Client: What is the target, and where does the binder sit?

Consultant: It is a serine hydrolase domain-containing protein from Pentapetalae, possibly just one domain of it. The site is a largely hydrophobic surface made of strands and the surrounding helices and loops.

Client: The target sequence is MENQLQNKPRILCLHGFRTRAEILKKLVGKWPETVLGNLDLVFLDAPFPAQGKSDVEGLFDPPYYEWFQSNQDFTEYINFEECLAYIEDYMLKHGPFHGLLGFSQGAILAAALPGMQAQGVALTKFQDLMRRPRKPCSNSSRRFGVSLQEE

The starting design, an 89-residue minibinder, is MSEWDKVLEQLEEASGGDSEEYPLDEAILAVSTEPDEEGKYLLIFANEDEDGGVIAHVFRLTEEKLEKILKAVEDLLARRMLVRERRLN

Computed backbone of the complex, before any changes:
Amino acid sequence: MENQLQNKPRILCLHGFRTRAEILKKLVGKWPETVLGNLDLVFLDAPFPAQGKSDVEGLFDPPYYEWFQSNQDFTEYINFEECLAYIEDYMLKHGPFHGLLGFSQGAILAAALPGMQAQGVALTKFQDLMRRPRKPCSNSSRRFGVSLQEE
Amino acid sequence: MSEWDKVLEQLEEASGGDSEEYPLDEAILAVSTEPDEEGKYLLIFANEDEDGGVIAHVFRLTEEKLEKILKAVEDLLARRMLVRERRLN
């Protein structure tokens, strides 16, 4: 018997540019209930109000938030280190977190924050509920001609 | 046609038309912060499929490989400005 399956992994979820936690929750809410029921998903709003139009205007009501911006020349980022610090502080105060989940701008942050210290629980149950090839046949692992599967 | 379009055609022919493309800039990315009992971490890319369902690609990786991949993904996405791809200007 594996007691790790009794502890729901606590996952911090980071929304996209000029959206909000509720919108990401609706997107993730399309996932099978068997997966959702085995996760403790925490959706965090970004700390800065949107400073311009959102691509989801007309689809979802305001408010909209942003984690960071870049200038049009892509030479500078505004609030990037501030939003990282904000997220790290949240994780320390409200952890432990066992994983990160992000969409769009939130995915950049989820990739940038690896190694946040949280008391760990393996995500093996999550693995069982996801479609996973038993061997390479028609999935993204062959899309590049270079496999990113396990060693 | 780009060089990559030609490569993709060759891969599709080799697979007998059994290849699918899932754009990473539209994916939900998930990562575990702690290893399992074998020292492996999970990296997951989840996309919406054509039927409105979810397809997930799950990778079990050593910490070293996960860190290398996440660094490469972070650099690529940050430099390509996925947030800006929502355009108008």

How do they meet?

Consultant: The binder's first strand forms backbone hydrogen bonds with target Leu100 and Gly102, while its second helix lies against target Ile108, Ala111 and Ala112. All structures and binding effects here are computed predictions, not laboratory measurements.

Client: What happens when binder Thr33 goes to Glu and His57 to Leu?

Consultant: Thr33, in a loop, hydrogen-bonds to the backbone of target Phe97 and His98. His57, on the third strand, has no consistent contact. The predicted effect is strongly negative, with no reliable pose. A charge may fit poorly beside that target backbone, but either mutation could be responsible.

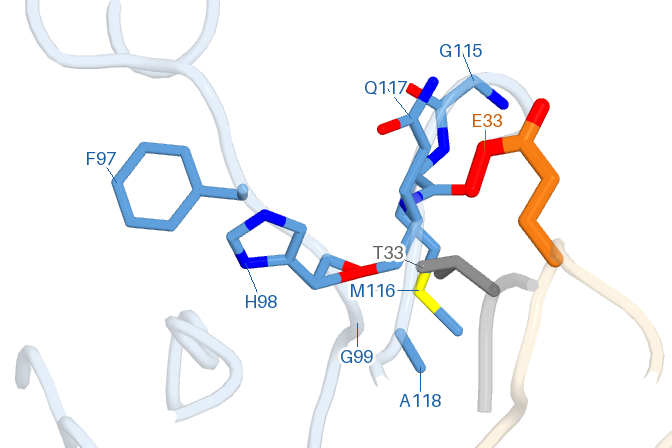
Thr33 to Glu near target Phe97, His98 and Gly99, with the old side chain gray, the new one orange and target residues blue. In every panel, a dashed line is a polar contact in that particular model; a bond that most other predictions lack is treated as absent in the text.

Client: And Asp18 to Phe?

Consultant: This binder loop residue has no lasting hold on the target. Predicted binding is improved, and the mutant becomes the working design. Phe18 makes no regular contact either, but the binder shifts, with Val54 reaching target Lys30 and Ile28 leaving target Leu27. Any benefit seems indirect.

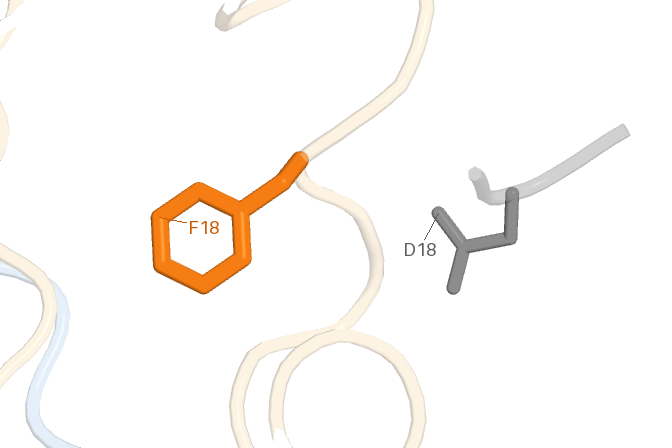
Asp18 to Phe, with the old binder laid onto the new pose and no target residue close enough to draw.

Client: What about Lys71 to Glu?

Consultant: Lys71 sits on the binder's second helix without engaging the target. The mutation is expected to reduce affinity sharply. The binder adopts a different pose, yet Glu71 also lacks a steady partner, so the contacts leave this unexplained.

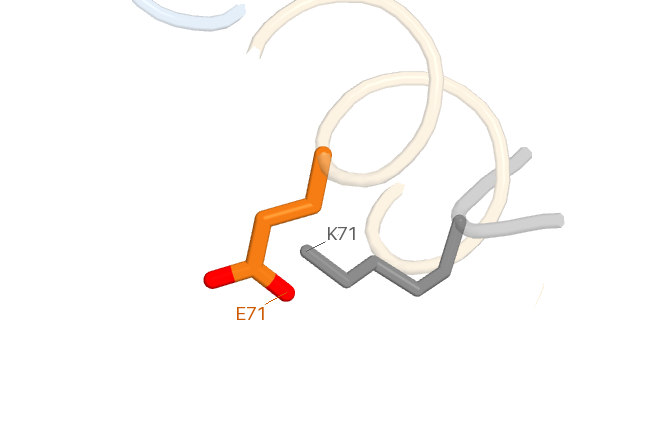
Lys71 to Glu, with the old binder laid onto the new pose and no target residue within drawing range.

Client: Suppose Gly53 becomes Trp?

Consultant: Gly53, on the binder's third strand, has no persistent contact. The modelled interface deteriorates. Trp53 finds no stable partner, although a shift returns binder Ile28 to target Leu27. Perhaps the backbone needs glycine's flexibility here.

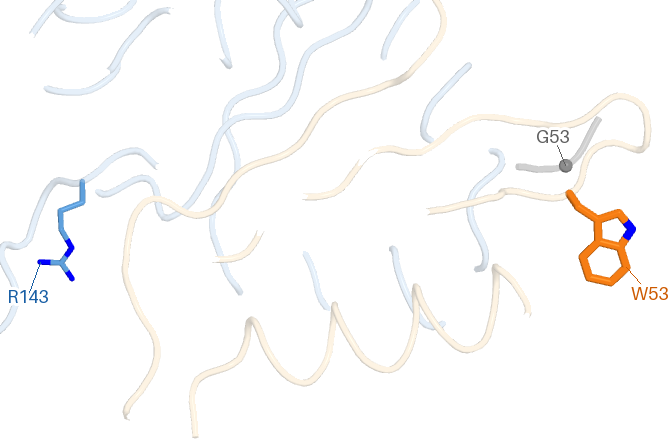
Gly53 to Trp near target Arg143.

Client: How about Gly52 to Trp, Ala56 to Trp and Met81 to His?

Consultant: On the third strand, Gly52 grazes target Lys30, and Ala56 grazes target Gly145 and Val146. Met81, on the second helix, rests against target Ile108. Predicted binding is greatly reduced, and no dependable pose emerges. Crowding by the tryptophans and a more polar residue at 81 are both plausible causes.

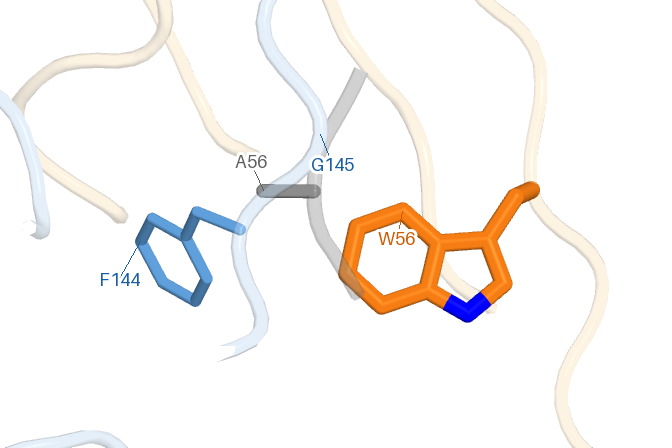
Ala56 to Trp near target Phe144 and Gly145, with the mutant laid onto the earlier pose.

Client: What do Glu37 to Trp, Val58 to Thr and Asn89 to Leu do?

Consultant: Of these binder residues, only Val58 on the third strand meets the target, lightly, at Val146. The other two lie in loops. The modelled interface deteriorates severely, leaving the binder's placement uncertain. So little original contact offers no clear explanation.

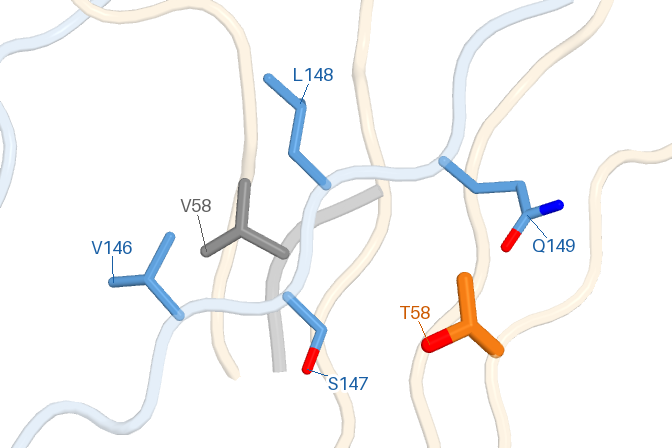
Val58 to Thr near target Val146, Ser147 and Leu148, with the mutant laid onto the earlier pose.

Client: And Ala78 to Met with Glu85 to Lys?

Consultant: Both are on the binder's second helix, where Ala78 just reaches target Ile108 and Glu85 brushes target Ser70. The pair is expected to enhance affinity, and both enter the working design.

Met78 nestles among target Phe68, Phe74, Tyr77, Phe80 and Ile108. Lys85 has no regular partner, and the pose shifts, separating binder Val54 from target Lys30. Flexible methionine plausibly fills an aromatic pocket that alanine leaves open, though its effect is not isolated.

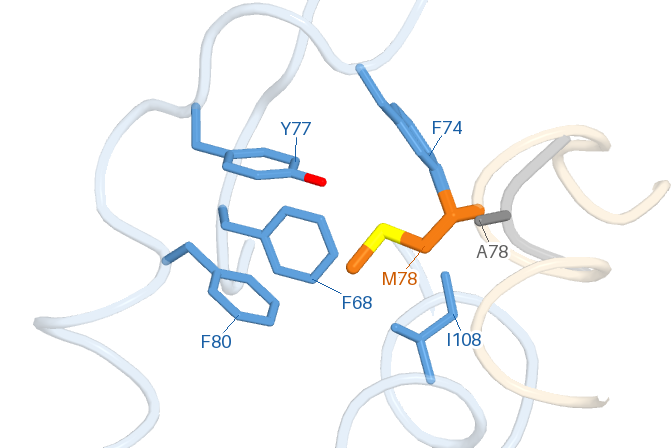
Ala78 to Met among target Phe68, Phe74, Tyr77, Phe80 and Ile108.

Client: What if Met78 goes to Leu, together with Val58 to Gln?

Consultant: Met78 occupies that pocket, while Val58 now has no consistent contact. The predicted effect is negative. Leu78 keeps only target Tyr77 and Ile108, and Gln58 skims target Arg142. As the binder moves, its Met81 gains target Gln105 and its Ala30 loses target Leu101. Branched leucine may lack methionine's reach, but Gln58 could also contribute.

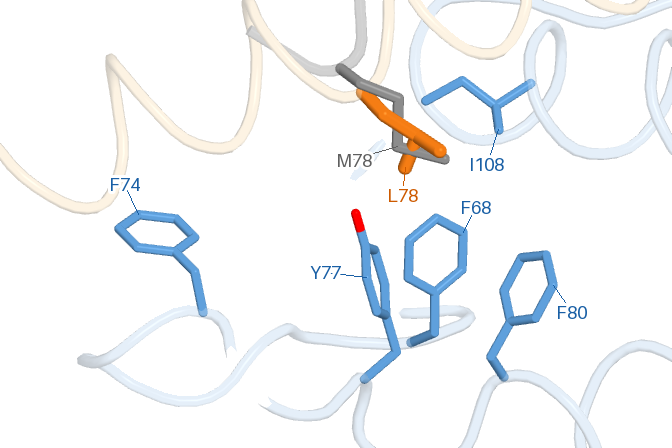
Met78 to Leu beside target Phe68, Phe74, Tyr77, Phe80 and Ile108.

Client: How does Thr33 to Ile fare?

Consultant: Binder Thr33 hydrogen-bonds to target Phe97 and His98 and lies against His98, Gly99 and Leu100. Predicted binding is essentially unchanged, so the working design keeps Thr. In a shifted pose, Ile33 retains the backbone bond to His98 and covers all those target residues. Added hydrophobic contact may offset the lost hydroxyl bonds.

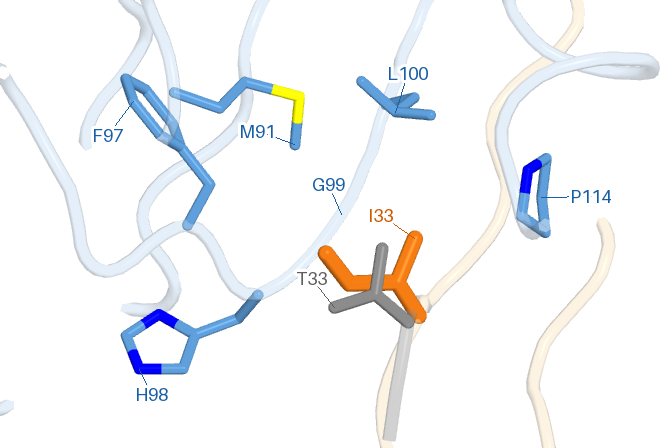
Thr33 to Ile near target Phe97, His98, Gly99 and Leu100, with the old binder laid onto the new pose.

Client: What about Pro35 to Asp and Leu88 to Ile?

Consultant: Binder Pro35, in a loop, lightly touches target Arg132. Leu88, at the end of the second helix, has no steady partner. This mutant is expected to reduce affinity greatly and yields no trustworthy pose. Losing proline might loosen the loop, but the contacts cannot settle the cause.

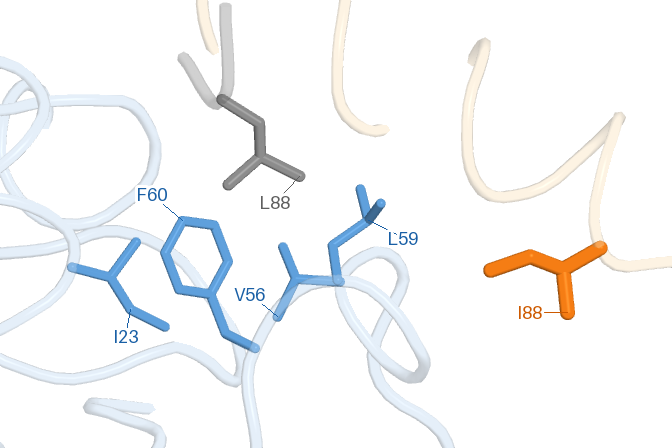
Leu88 to Ile near target Ile23, Val56, Leu59 and Phe60, with the mutant laid onto the earlier pose.

Client: And Ile28 to Leu with Glu34 to Trp?

Consultant: Ile28, on the binder's first strand, presses against target Trp31, Leu101 and Phe103. Glu34, in the following loop, has no lasting contact. The modelled interface deteriorates substantially.

Leu28 loses target Leu101, even as Trp34 gains target Gln117, Ala118 and Gln119 and binder Leu29 reaches target Ala107. Leucine may fit the strand less well, or tryptophan may pull the binder out of position. Extra contacts alone do not make a better design.

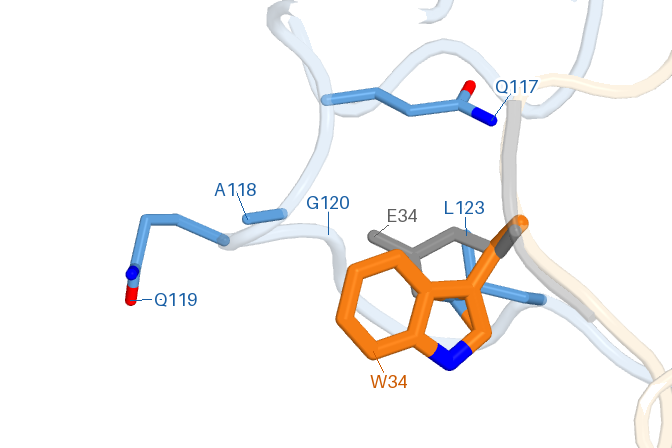
Glu34 to Trp near target Gln117, Ala118 and Gln119, with the old binder laid onto the new pose.

Client: Suppose Leu29 becomes Glu and Leu77 becomes Pro?

Consultant: Binder Leu29 pairs its backbone with target Gly102, and Leu77, on the second helix, leans on target Ala107 and Ile108. The predicted effect is heavily negative, with no credible pose. Glutamate could bury a charge, and proline tends to break helices. Either might suffice.

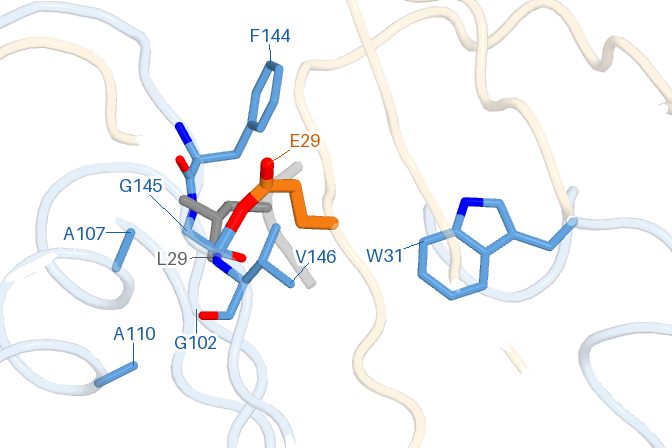
Leu29 to Glu near target Gly102, Ala107 and Ala110.

Client: What about Leu29 to Met with Leu88 to Ile?

Consultant: Leu29 has that backbone bond, and Leu88 still has no regular contact. Predicted binding stays about the same, and neither mutation is kept. The pose shifts, with Met29 preserving the bond and touching target Ala110 and Ala111, while Ile88 remains unengaged. Another hydrophobic residue seems acceptable at 29. Tolerance of Ile88 also points toward Asp35 as the earlier problem.

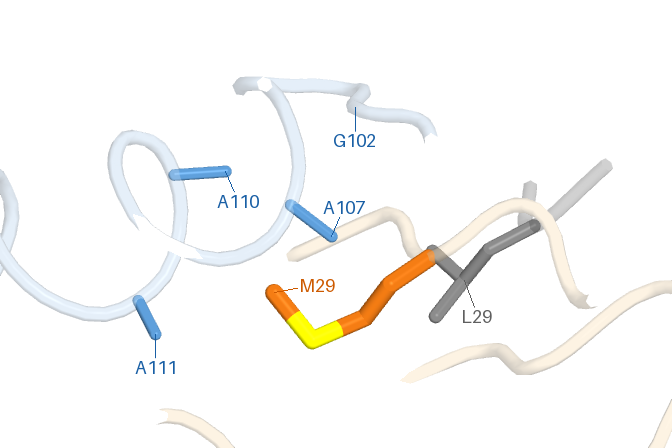
Leu29 to Met near target Gly102, Ala107, Ala110 and Ala111.

Client: And Glu34 to Thr?

Consultant: Binder Glu34 has no steady partner. The predicted effect is neutral, so Glu stays. Thr34 takes over packing against target His98 from binder Thr33, and binder Val31 settles against target Leu100. The shift appears mostly to redistribute contact.

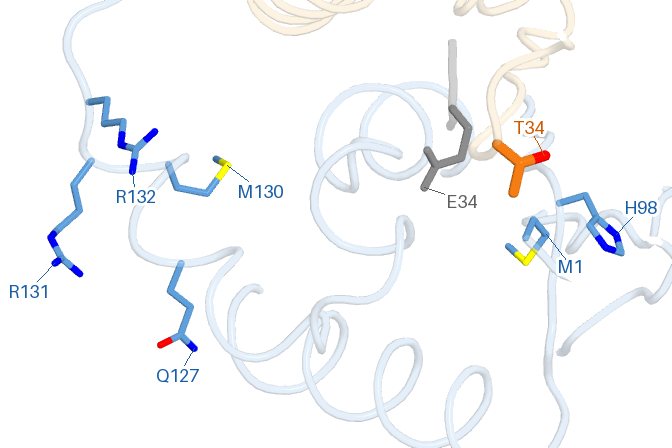
Glu34 to Thr near target His98, Gln127 and Arg131.

Client: What happens with Pro23 to Asn, Thr33 to Ile and Lys85 to Glu?

Consultant: Neither binder Pro23, in a loop, nor Lys85 engages the target consistently. Thr33 lies along target Phe97 to Leu100, with its hydrogen bonds. The modelled interface improves, and all three join the working design.

Glu85 hydrogen-bonds to target Ser70 and contacts Phe17 and Gln69. Ile33 extends to target Pro114, while Asn23 has no stable partner. In the shifted pose, binder Tyr22 meets target Phe144, binder Met81 meets target Phe17, and binder Arg87 forms a salt bridge with target Asp55. Since Ile33 alone is neutral, the gain probably involves Glu85, Asn23 or the combination.

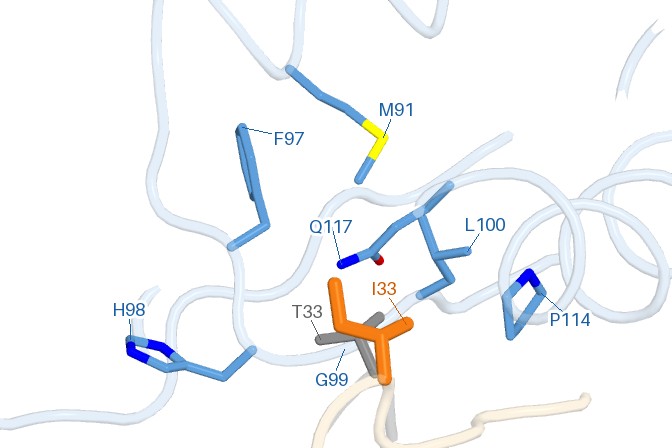
Thr33 to Ile near target Phe97, His98, Leu100 and Pro114.

Client: How about Trp4 to Tyr, Phe18 to Ser and Leu29 to Glu?

Consultant: Trp4, on the binder's first helix, touches target Ile11. Phe18 now rests on target Gly145, Val146 and Leu148. Leu29 bonds to target Gly102 and contacts Ala110. Predicted binding is drastically reduced, with no reliable placement. Each mutation puts a more polar group at a hydrophobic contact. Glu29 is suspect because it appears in another such collapse, though never alone.

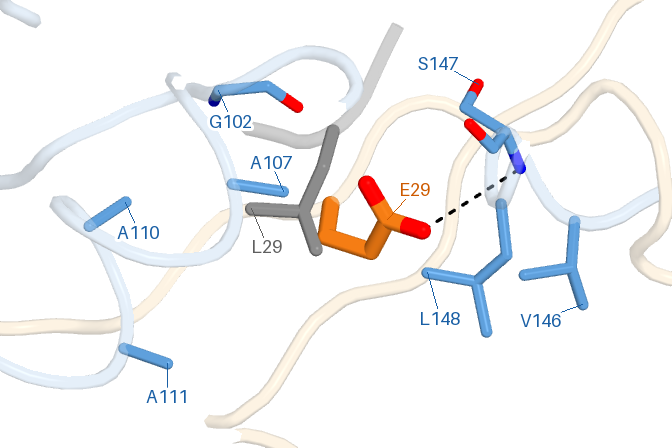
Leu29 to Glu near target Gly102, Ala107, Ala110 and Ala111.

Client: Which design is best overall?

Consultant: The one with Asp18 to Phe, Pro23 to Asn, Thr33 to Ile and Ala78 to Met, with position 85 back at its original Glu. Predicted binding is greatly improved over the start, and the modelled interface is confident.

Its sequence is MSEWDKVLEQLEEASGGFSEEYNLDEAILAVSIEPDEEGKYLLIFANEDEDGGVIAHVFRLTEEKLEKILKAVEDLLMRRMLVRERRLN

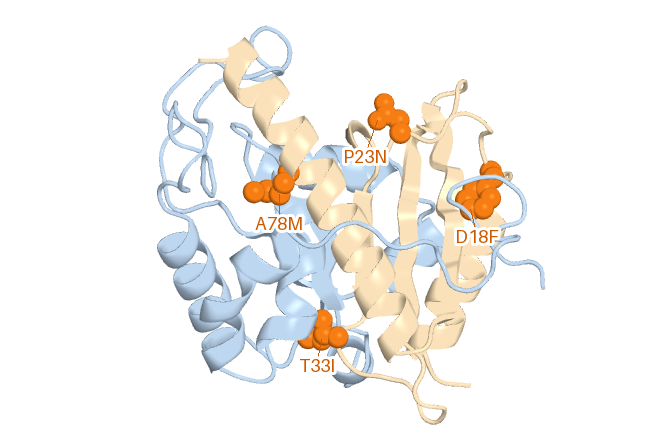
The final complex, with the target pale blue, the binder pale orange and side chains that differ from the start as orange spheres.

Client: So what does this target want from a binder?

Consultant: The predictions favor a hydrophobic strand whose backbone pairs with target Gly102 and Leu100 through binder positions 29 and 31, continuing to target His98 through position 33. Ile28 covers target Trp31 and Leu101, Leu or Met suits 29, and Thr or Ile suits 33. Aromatic binder residues at 18 and 22 cover the target loop from Phe144 to Leu148.

On the binder's second helix, they favor hydrophobic Leu77, Met78 and Met81 around target Ile108, with Met78 reaching the aromatic pocket. Polar partners complete the interface: binder Glu85 with target Ser70, binder Arg84 and Arg87 with target Asp55, and binder Glu48 with target Lys30.

They disfavor Glu at binder position 71 and Trp at 53. Less certainly, because these mutations come in groups, they argue against acidic residues at 29, 33 or 35, proline at 77, and tryptophan at 34, 52 or 56.